The target is the DNA-directed RNA polymerase specialized sigma subunit, a sigma24-like protein.

Target sequence: MKQNREQLIKCACLGDTHALNQLLLVCQPDIRRFARQTCSTTEDVEDAVQFTLWQLHKKIGTLKTISSFTSWLFRIIERECYRLFKVRQSKNIETRADIDKLSASSADIDLKIDLTNAIISLPLIYRQVLILRDIQEYSTPEVAEKLGITVEAVKSRLHRARLMVKEKIN

Starting minibinder sequence: MIIVKTKHGTVYLVKNENGKYRVYFEENKDAEEDDGYQIFQLLAIALNGVILDSEEQVEKLIKNIKKNLS

Here is the predicted structure of the unmutated complex.
């Protein structure tokens, strides 16, 4: 799979339009996936995808090394997502502010940040048990097996870890 | 956009139309499952997709990531 894509990139850089068309098709899922993770709205995702495909078509011949293709591509997506975000701020500020208010909770976010900081600050033996049990939701026997300790030790450390987090949050 | 790369994954902070940052976590599936992996998983489960309300929250998160995952 990687070797086939490298051949497509090489041929596309040399002006092979069939290779370029195949490259655009092969890259589209990765472009869309990264755009969904990078852009702030569904509309921006589709716009960033189309812009990125167009830039790939227009500028693939300027690529200096094949190994830089992926980073070059993601840089295009990142820049376009940022540009679309800036443009949207100037056009629809009131509408987006209302949507953000409906989806956001400041008190909940501050608590989430404080909780994660408290957990990270615990000594390792307590942090490990707490994360495995309360965050990743492994059972007490599974945690015991993963850490090579007894079920009783898991229960004892978990109890202590929970108290330590409660004290830090207070 | 702010990008913080770590051994265990990459954290993206994308500014929305209101000037607030939405945070995304992209796991490095090839990284070792050490203590840093557990910390990355904690942050991702708690905060992925969350809109941060202030620059203080952004600074606090970035500082915590760099301290514990660098």
């Amino acid at each position: 799979m990687k070797q086939n894509r490298e051949q497509l990139i090489k041929c596309a850089c040399l002006g092979d339009t069939h290779a370029l068309n195949q490259l655009l098709l092969v890259c589209q899922p990765d472009i869309r996936r990264f755009a969904r993770q990078t852009c702030s709205t569904t509309e921006d995702v589709e716009d960033a995808v189309q812009f990125t495909l167009w830039q790939l078509h227009k500028k693939i011949g300027t690529l200096k090394t094949i190994s830089s293709f992926t980073s070059w591509l993601f840089r295009i997506i990142e820049r376009e997502c940022y540009r679309l975000f800036k443009v949207r701020q100037s056009k629809n500020i009131e509408t987006r502010a209302d949507i953000d208010k409906l989806s956001a909770s400041s008190a909940d976010i501050d608590l989430k940040i404080d909780l994660t900081n408290a957990i990270i600050s615990l000594p390792l033996i307590y942090r490990q048990v707490l994360i495995l049990r309360d965050i990743q939701e492994y059972s007490t026997p599974e945690v015991a097996e993963k850490l090579g300790i007894t079920v009783e030790a898991v229960k004892s450390r978990l109890h202590r870890a929970r108290l330590m987090v409660k004290e830090k949050i207070n | 956009m702010i990008i913080v790369k770590t051994k265990h994954g990459t954290v993206y902070l994308v500014k929305n139309e209101n000037g607030k940052y939405r945070v995304y976590f992209e796991e490095n599936k090839d990284a070792e499952e050490d203590d840093g992996y557990q910390i990355f998983q904690l942050l991702a489960i708690a905060l992925n997709g969350v809109i941060l309300d202030s620059e203080e929250q952004v600074e606090k998160l970035i500082k915590n990531i760099k301290k514990n995952l660098s």

All structures and changes in binding described here are computer predictions, and none has been measured in a laboratory.

What does Glu17Met, in a loop of the binder, do to the starting design?

Prediction: The mutant is a poorer predicted binder. Glu17 has no consistent contact with the target, whereas methionine reaches the target's Tyr82. The binder shifts, bringing its Tyr12 against target Thr70 and Phe74 and its Tyr24 against target Phe34, while its Leu43 leaves target Ile120. The new contacts may not make up for disturbing the original fit. The starting sequence remains the working design.

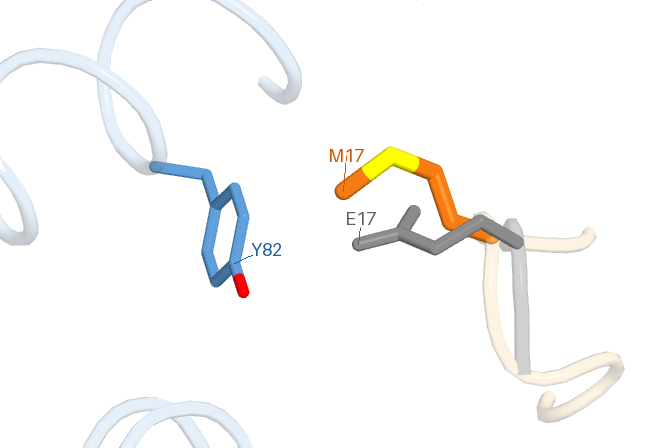
Glu17Met beside target Tyr82, with the old side chain in gray, the new one in orange and target residues in blue. Throughout, dashed lines are the polar contacts of just the one model drawn; a bond that most other predictions lack is treated as absent in the text.

How does Gln38Leu, in the binder's first helix, fare?

Prediction: This mutation is predicted to be advantageous. Glutamine rests against the target's Ile131. With a shift in pose, leucine keeps that contact and also meets target Gln128 and Leu132. A nonpolar side chain probably suits this largely hydrophobic patch better than an amide, which is costly to pull out of water. Leu38 joins the working design.

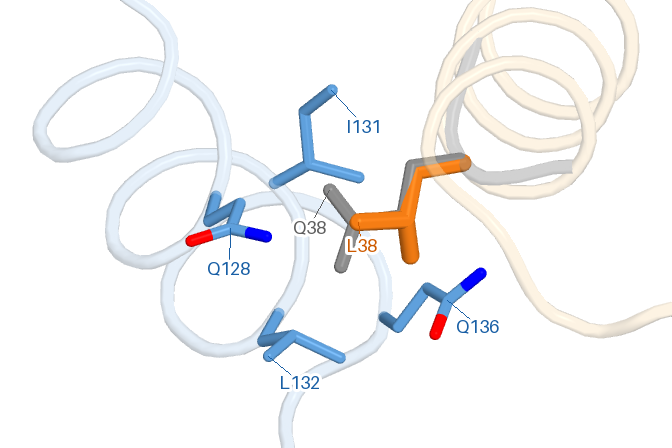
Gln38Leu with target Gln128, Ile131, Leu132 and Gln136.

What happens with Ile39Val, one residue further along the helix?

Prediction: The change is predicted to be damaging. Isoleucine touches the target's Ile120 and Arg127, but valine, one carbon smaller, reaches only Ile120, and the pose shifts. Valine seems to fit this space less well, and the working design keeps Ile39.

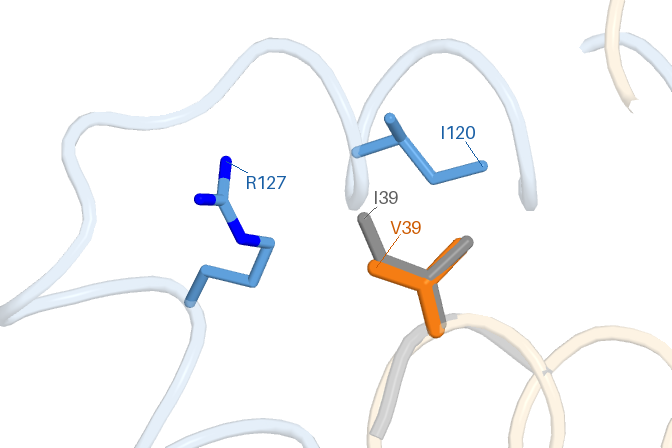
Ile39Val with target Ile120 and Arg127.

In the binder's second helix, what is the effect of Asn64Tyr?

Prediction: The result is a poorer predicted binder. Asparagine forms a hydrogen bond with the target's Asn117. Tyrosine also bonds to Asn117 and lies against it and target Ile113 and Thr116, but the binder adopts a different pose. The large ring may fit only at the expense of the overall arrangement. The mutation is dropped.

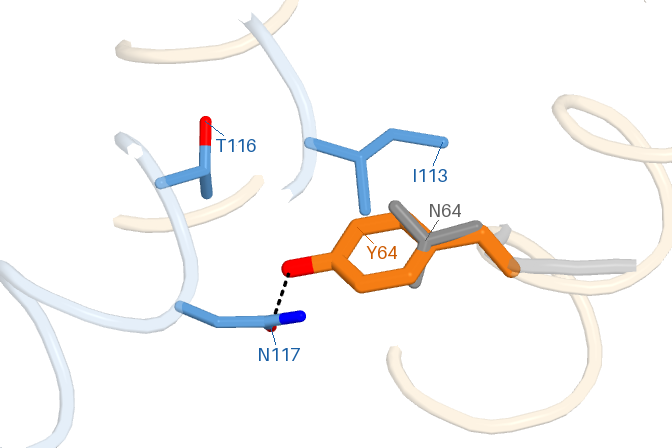
Asn64Tyr with target Ile113, Thr116 and Asn117.

What comes of Leu52Asp, in the binder's fourth strand?

Prediction: It is predicted to be severely damaging. Leucine only grazes the target's Ile109, yet with aspartate the complex can no longer be modelled reliably. So light a contact hardly explains the loss. Perhaps a charge is unwelcome beside this nonpolar surface, or leucine supports the binder's own fold. Leu52 stays.

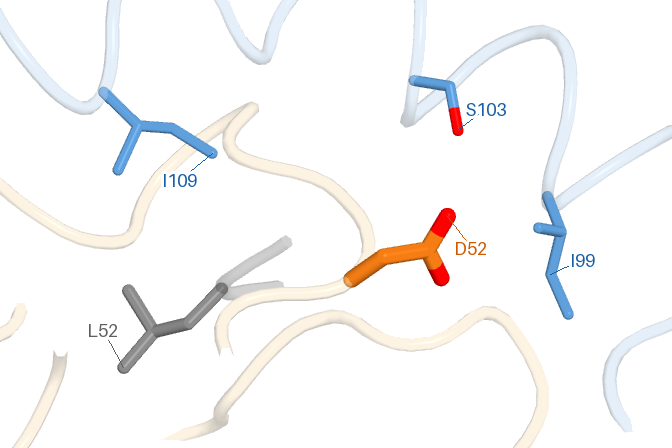
Leu52Asp with target Ile99, Ser103 and Ile109.

Back in the first helix, how does Ala46Ile compare with the working design?

Prediction: This mutant is a better predicted binder. Alanine's contact is a backbone hydrogen bond to the target's Lys112. After a shift in pose, isoleucine presses against Lys112 and target Thr116. The carbon chain of lysine and the methyl group of threonine both offer nonpolar surface, so the larger residue probably fills room that alanine leaves empty. The working design now carries Gln38Leu+Ala46Ile.

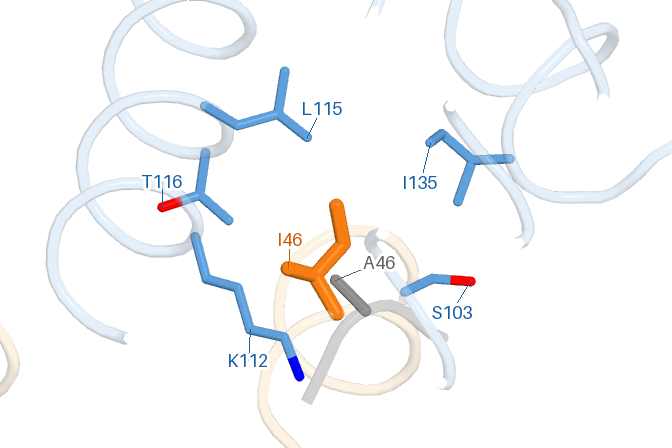
Ala46Ile with target Ser103, Lys112, Leu115, Thr116 and Ile135.

How does the binder respond to Asn64Phe?

Prediction: The mutation is predicted to be damaging. Phenylalanine lies against target Ile113, Thr116 and Asn117, but cannot make asparagine's hydrogen bond to Asn117. As the pose shifts, binder Val50 and Leu52 meet target Lys112 and Ile109, respectively, and binder Lys60 forms a salt bridge with target Asp110. Meanwhile, binder Ile46 loses target Thr116, and binder Gln57 loses its hydrogen bond to Asp110. Tyrosine keeps a bond to Asn117 and also does poorly, so the bulky six-membered ring is the likelier shared problem. Asn64 is retained.

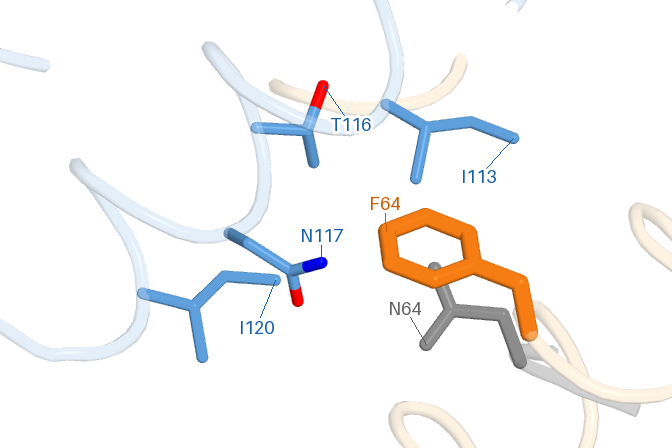
Asn64Phe with target Ile113, Thr116, Asn117 and Ile120.

What does Gln41Tyr do in the binder's first helix?

Prediction: It gives a poorer predicted binder. Glutamine touches the target's Gln136. Tyrosine keeps that contact, reaches target Ile135 and forms a hydrogen bond with target Ser90, while binder Ile39 gains contact with target Arg127. These additions do not explain the decline, and they show that a more extensive interface need not be a better one. The working design is unchanged.

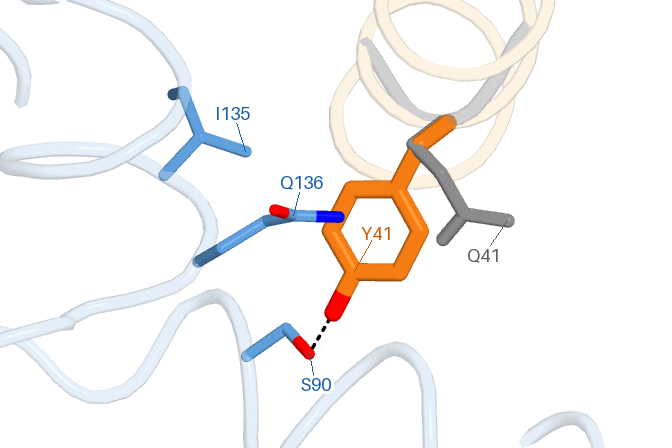
Gln41Tyr with target Ser90, Ile135 and Gln136.

What about Leu47Lys, further along the same helix?

Prediction: This change is predicted to be highly damaging. Leucine sits against the target's Lys112 and Thr116, and the lysine mutant has no dependable placement on the target. It probably suffers both from losing a nonpolar contact and from bringing a positive charge close to that of Lys112. Leu47 is kept.

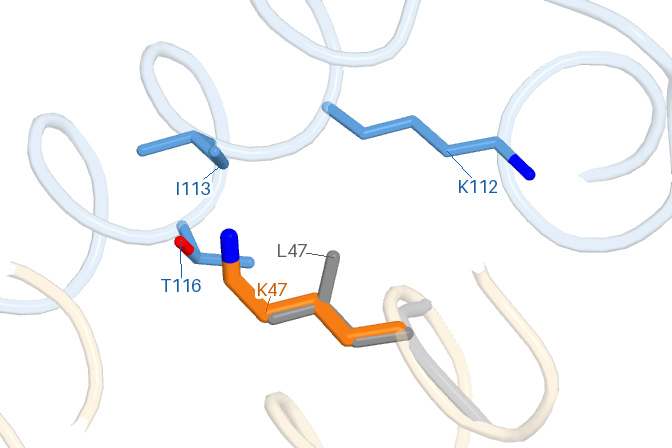
Leu47Lys with target Lys112, Ile113 and Thr116.

How does Ile39Met fare in the binder's first helix?

Prediction: The mutant is a poorer predicted binder. In the current working design, isoleucine contacts only the target's Ile120. Methionine reaches target Arg127 as well, but the pose shifts and binder Gln41 parts from target Gln136. Valine loses Arg127 and methionine gains it, yet both fall short, which suggests that isoleucine's particular shape matters more than that contact. Ile39 remains.

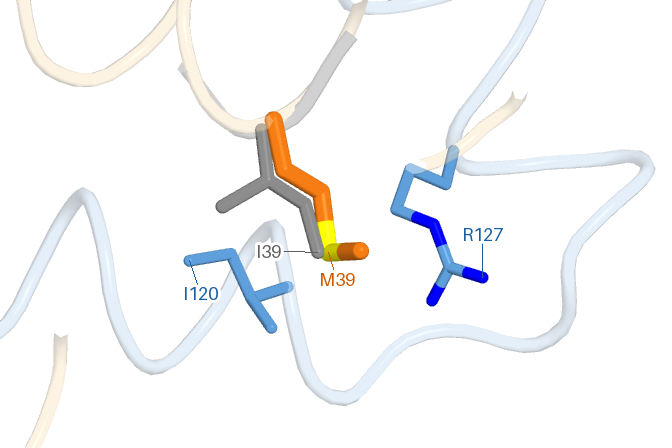
Ile39Met with target Ile120 and Arg127.

What follows from Ile45Leu, also in the first helix?

Prediction: The swap is predicted to be strongly damaging. Isoleucine touches the target's Ile135 and Gln136, while leucine holds only Ile135. The two side chains have the same atoms but branch at different points, so the site may demand a precise shape, although the lost contact alone seems too small to explain the drop. The mutation is not carried forward.

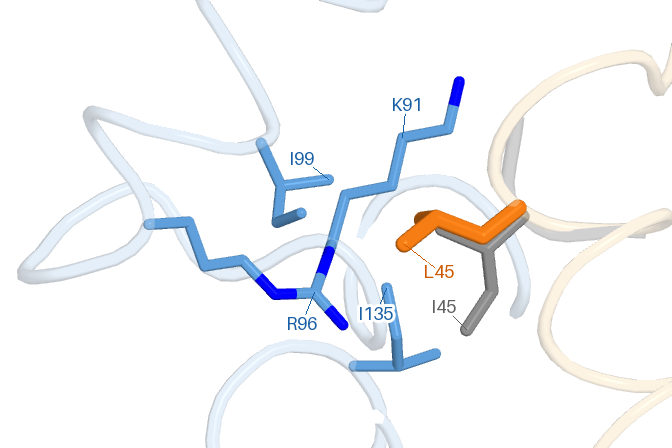
Ile45Leu with target Lys91, Arg96, Ile99 and Ile135.

What is the effect of Ile39Tyr on the binder?

Prediction: This is a much poorer predicted binder. Isoleucine's contact with target Ile120 gives way to a complex too uncertain to interpret. A rigid ring with a polar tip may be too large for a site that already appears selective about shape. The working design stays as it is.

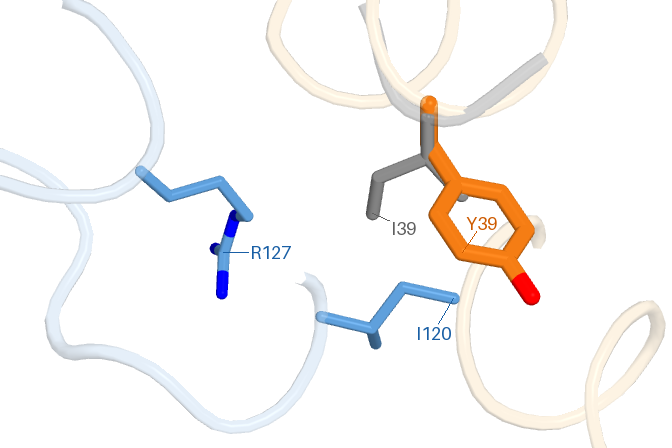
Ile39Tyr with target Ile120 and Arg127.

In the binder's second helix, what does Gln57Asn do?

Prediction: The mutation is predicted to be tolerated, leaving binding about the same. Glutamine touches the target's Ile109 and Ile113 and forms a hydrogen bond with its Asp110. The shorter asparagine gives up Ile109 but keeps the rest. Elsewhere, binder Ile39 gains target Arg127, and binder Asp53 comes near the like-charged Asp110. Either amide seems able to serve here, and with no clear gain the working design keeps Gln57.

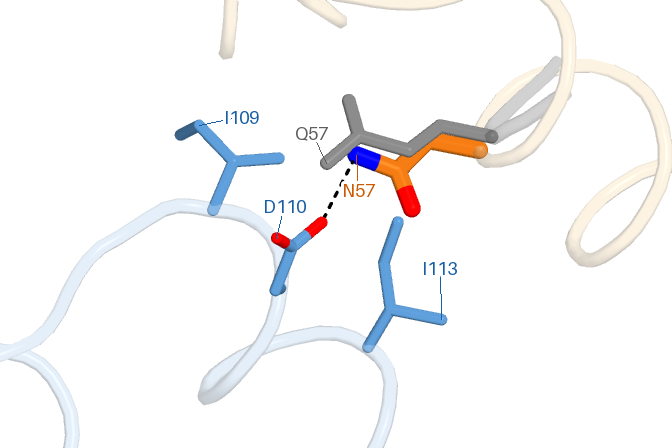
Gln57Asn with target Ile109, Asp110 and Ile113.

How does Asp35Phe, in the binder's first helix, turn out?

Prediction: It is predicted to be very damaging. Aspartate lies against the target's Leu124 and forms a salt bridge with its Arg127. With phenylalanine, no trustworthy binding arrangement emerges. The ring might seem a good partner for Leu124, but it removes a charge pair that probably helps position this end of the helix, and it adds bulk. Asp35 stays.

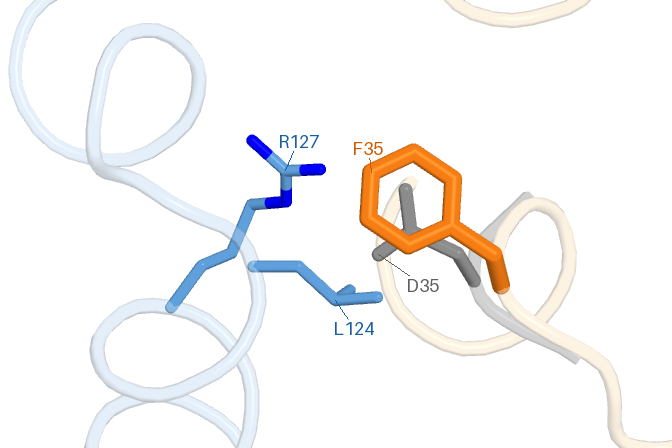
Asp35Phe with target Leu124 and Arg127.

What happens with Leu42Val, in the middle of that helix?

Prediction: The mutant is a far poorer predicted binder. Leucine nestles among the target's Thr116, Ile119, Ile120, Ile131 and Ile135. Valine loses Ile120 and Ile135, and the pose shifts. Binder Ile39 and Leu43 pick up target Arg127 and Ile120, respectively, without making up the loss. The shorter side chain probably leaves the central hydrophobic pocket underfilled, and valine is also less suited to a helix. Leu42 is retained.

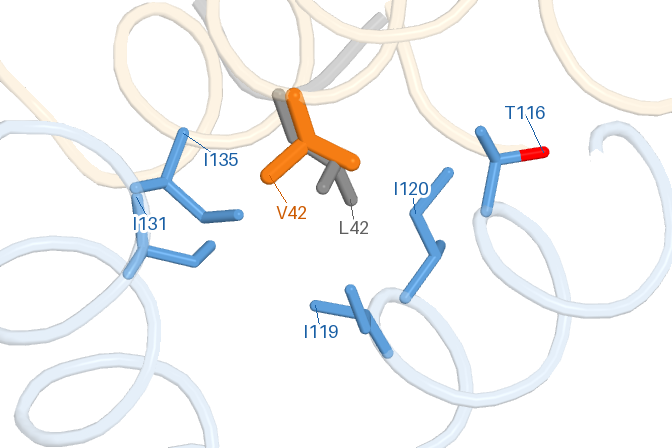
Leu42Val with target Thr116, Ile119, Ile120, Ile131 and Ile135.

What does the binder make of Ile39Trp?

Prediction: Tryptophan is predicted to be severely damaging. Whereas isoleucine sits against target Ile120, this mutant cannot be placed on the target with any certainty. Both aromatic replacements fare much worse than isoleucine, and valine and methionine also fall short, pointing to a tight space that isoleucine matches best. The mutation is discarded.

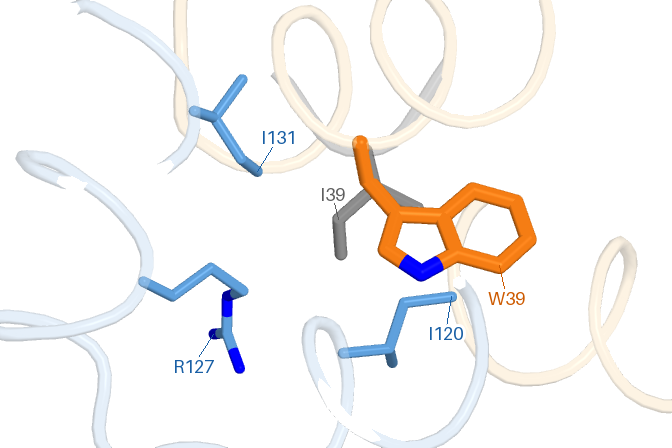
Ile39Trp with target Ile120, Arg127 and Ile131.

How does Asn64His, in the binder's second helix, compare?

Prediction: Histidine is predicted to be advantageous. It trades asparagine's hydrogen bond with target Asn117 for one with target Thr116, and it leans against target Ile113. Binder Ile46 gains a backbone hydrogen bond to target Lys112, binder Val50 and Leu52 meet target Lys112 and Ile109, and binder Gln57 loses its bond to target Asp110. Several of these changes also occur with phenylalanine, so they are unlikely to explain the gain alone. More plausibly, histidine's smaller, polar ring can pack and form a hydrogen bond where the larger rings fit awkwardly. His64 enters the working design.

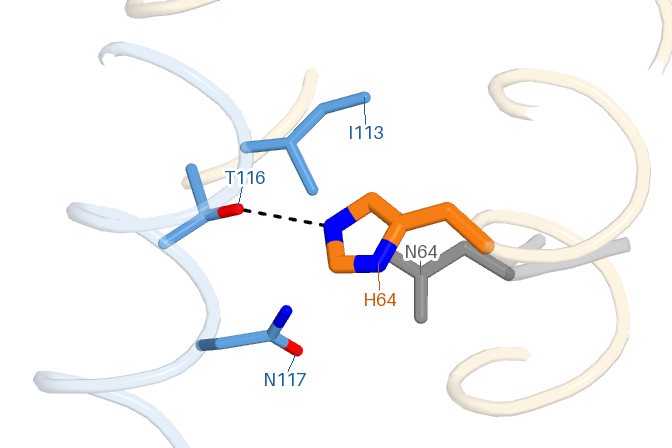
Asn64His with target Ile113, Thr116 and Asn117.

The best design overall carries Gln38Leu+Ala46Ile+Asn64His. It is a far better predicted binder than the starting design, and its interface is modelled with confidence.

Final sequence: MIIVKTKHGTVYLVKNENGKYRVYFEENKDAEEDDGYLIFQLLAIILNGVILDSEEQVEKLIKHIKKNLS

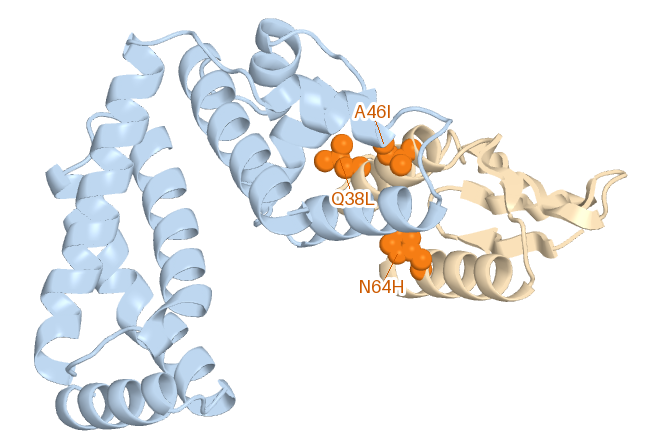
The whole final complex, with the target in pale blue, the binder in pale orange and the side chains that differ from the start as orange spheres.

For this target, the predictions favor a binder helix that lays closely fitted aliphatic side chains along the target's helical surface. At the center, binder Leu42 fills the pocket formed by target Thr116, Ile119, Ile120, Ile131 and Ile135. Around it, the binder does best with leucine at 38 against target Ile131 and Leu132, isoleucine at 39 against target Ile120, isoleucine at 45 against target Ile135 and Gln136, and isoleucine at 46 against target Lys112, Leu115 and Thr116. Leucine is also preferred to the charged residues tried at binder positions 47 and 52, near target Lys112 and Ile109.

Polar residues are favored around this core. Binder Asp35 pairs with target Arg127, binder His64 bonds to target Thr116, and binder Lys60 forms a salt bridge with target Asp110 in the final model. Glutamine is preferred to tyrosine at binder position 41, while position 57 accepts either glutamine or asparagine.

The predictions argue against shortening the binder's Leu42, reshaping its Ile39 or Ile45, putting methionine at its position 17, or placing the large aromatic rings tried at its positions 35, 39, 41 and 64. Throughout, side chains that match the shape and chemistry of their site are favored over those that simply touch more of the target.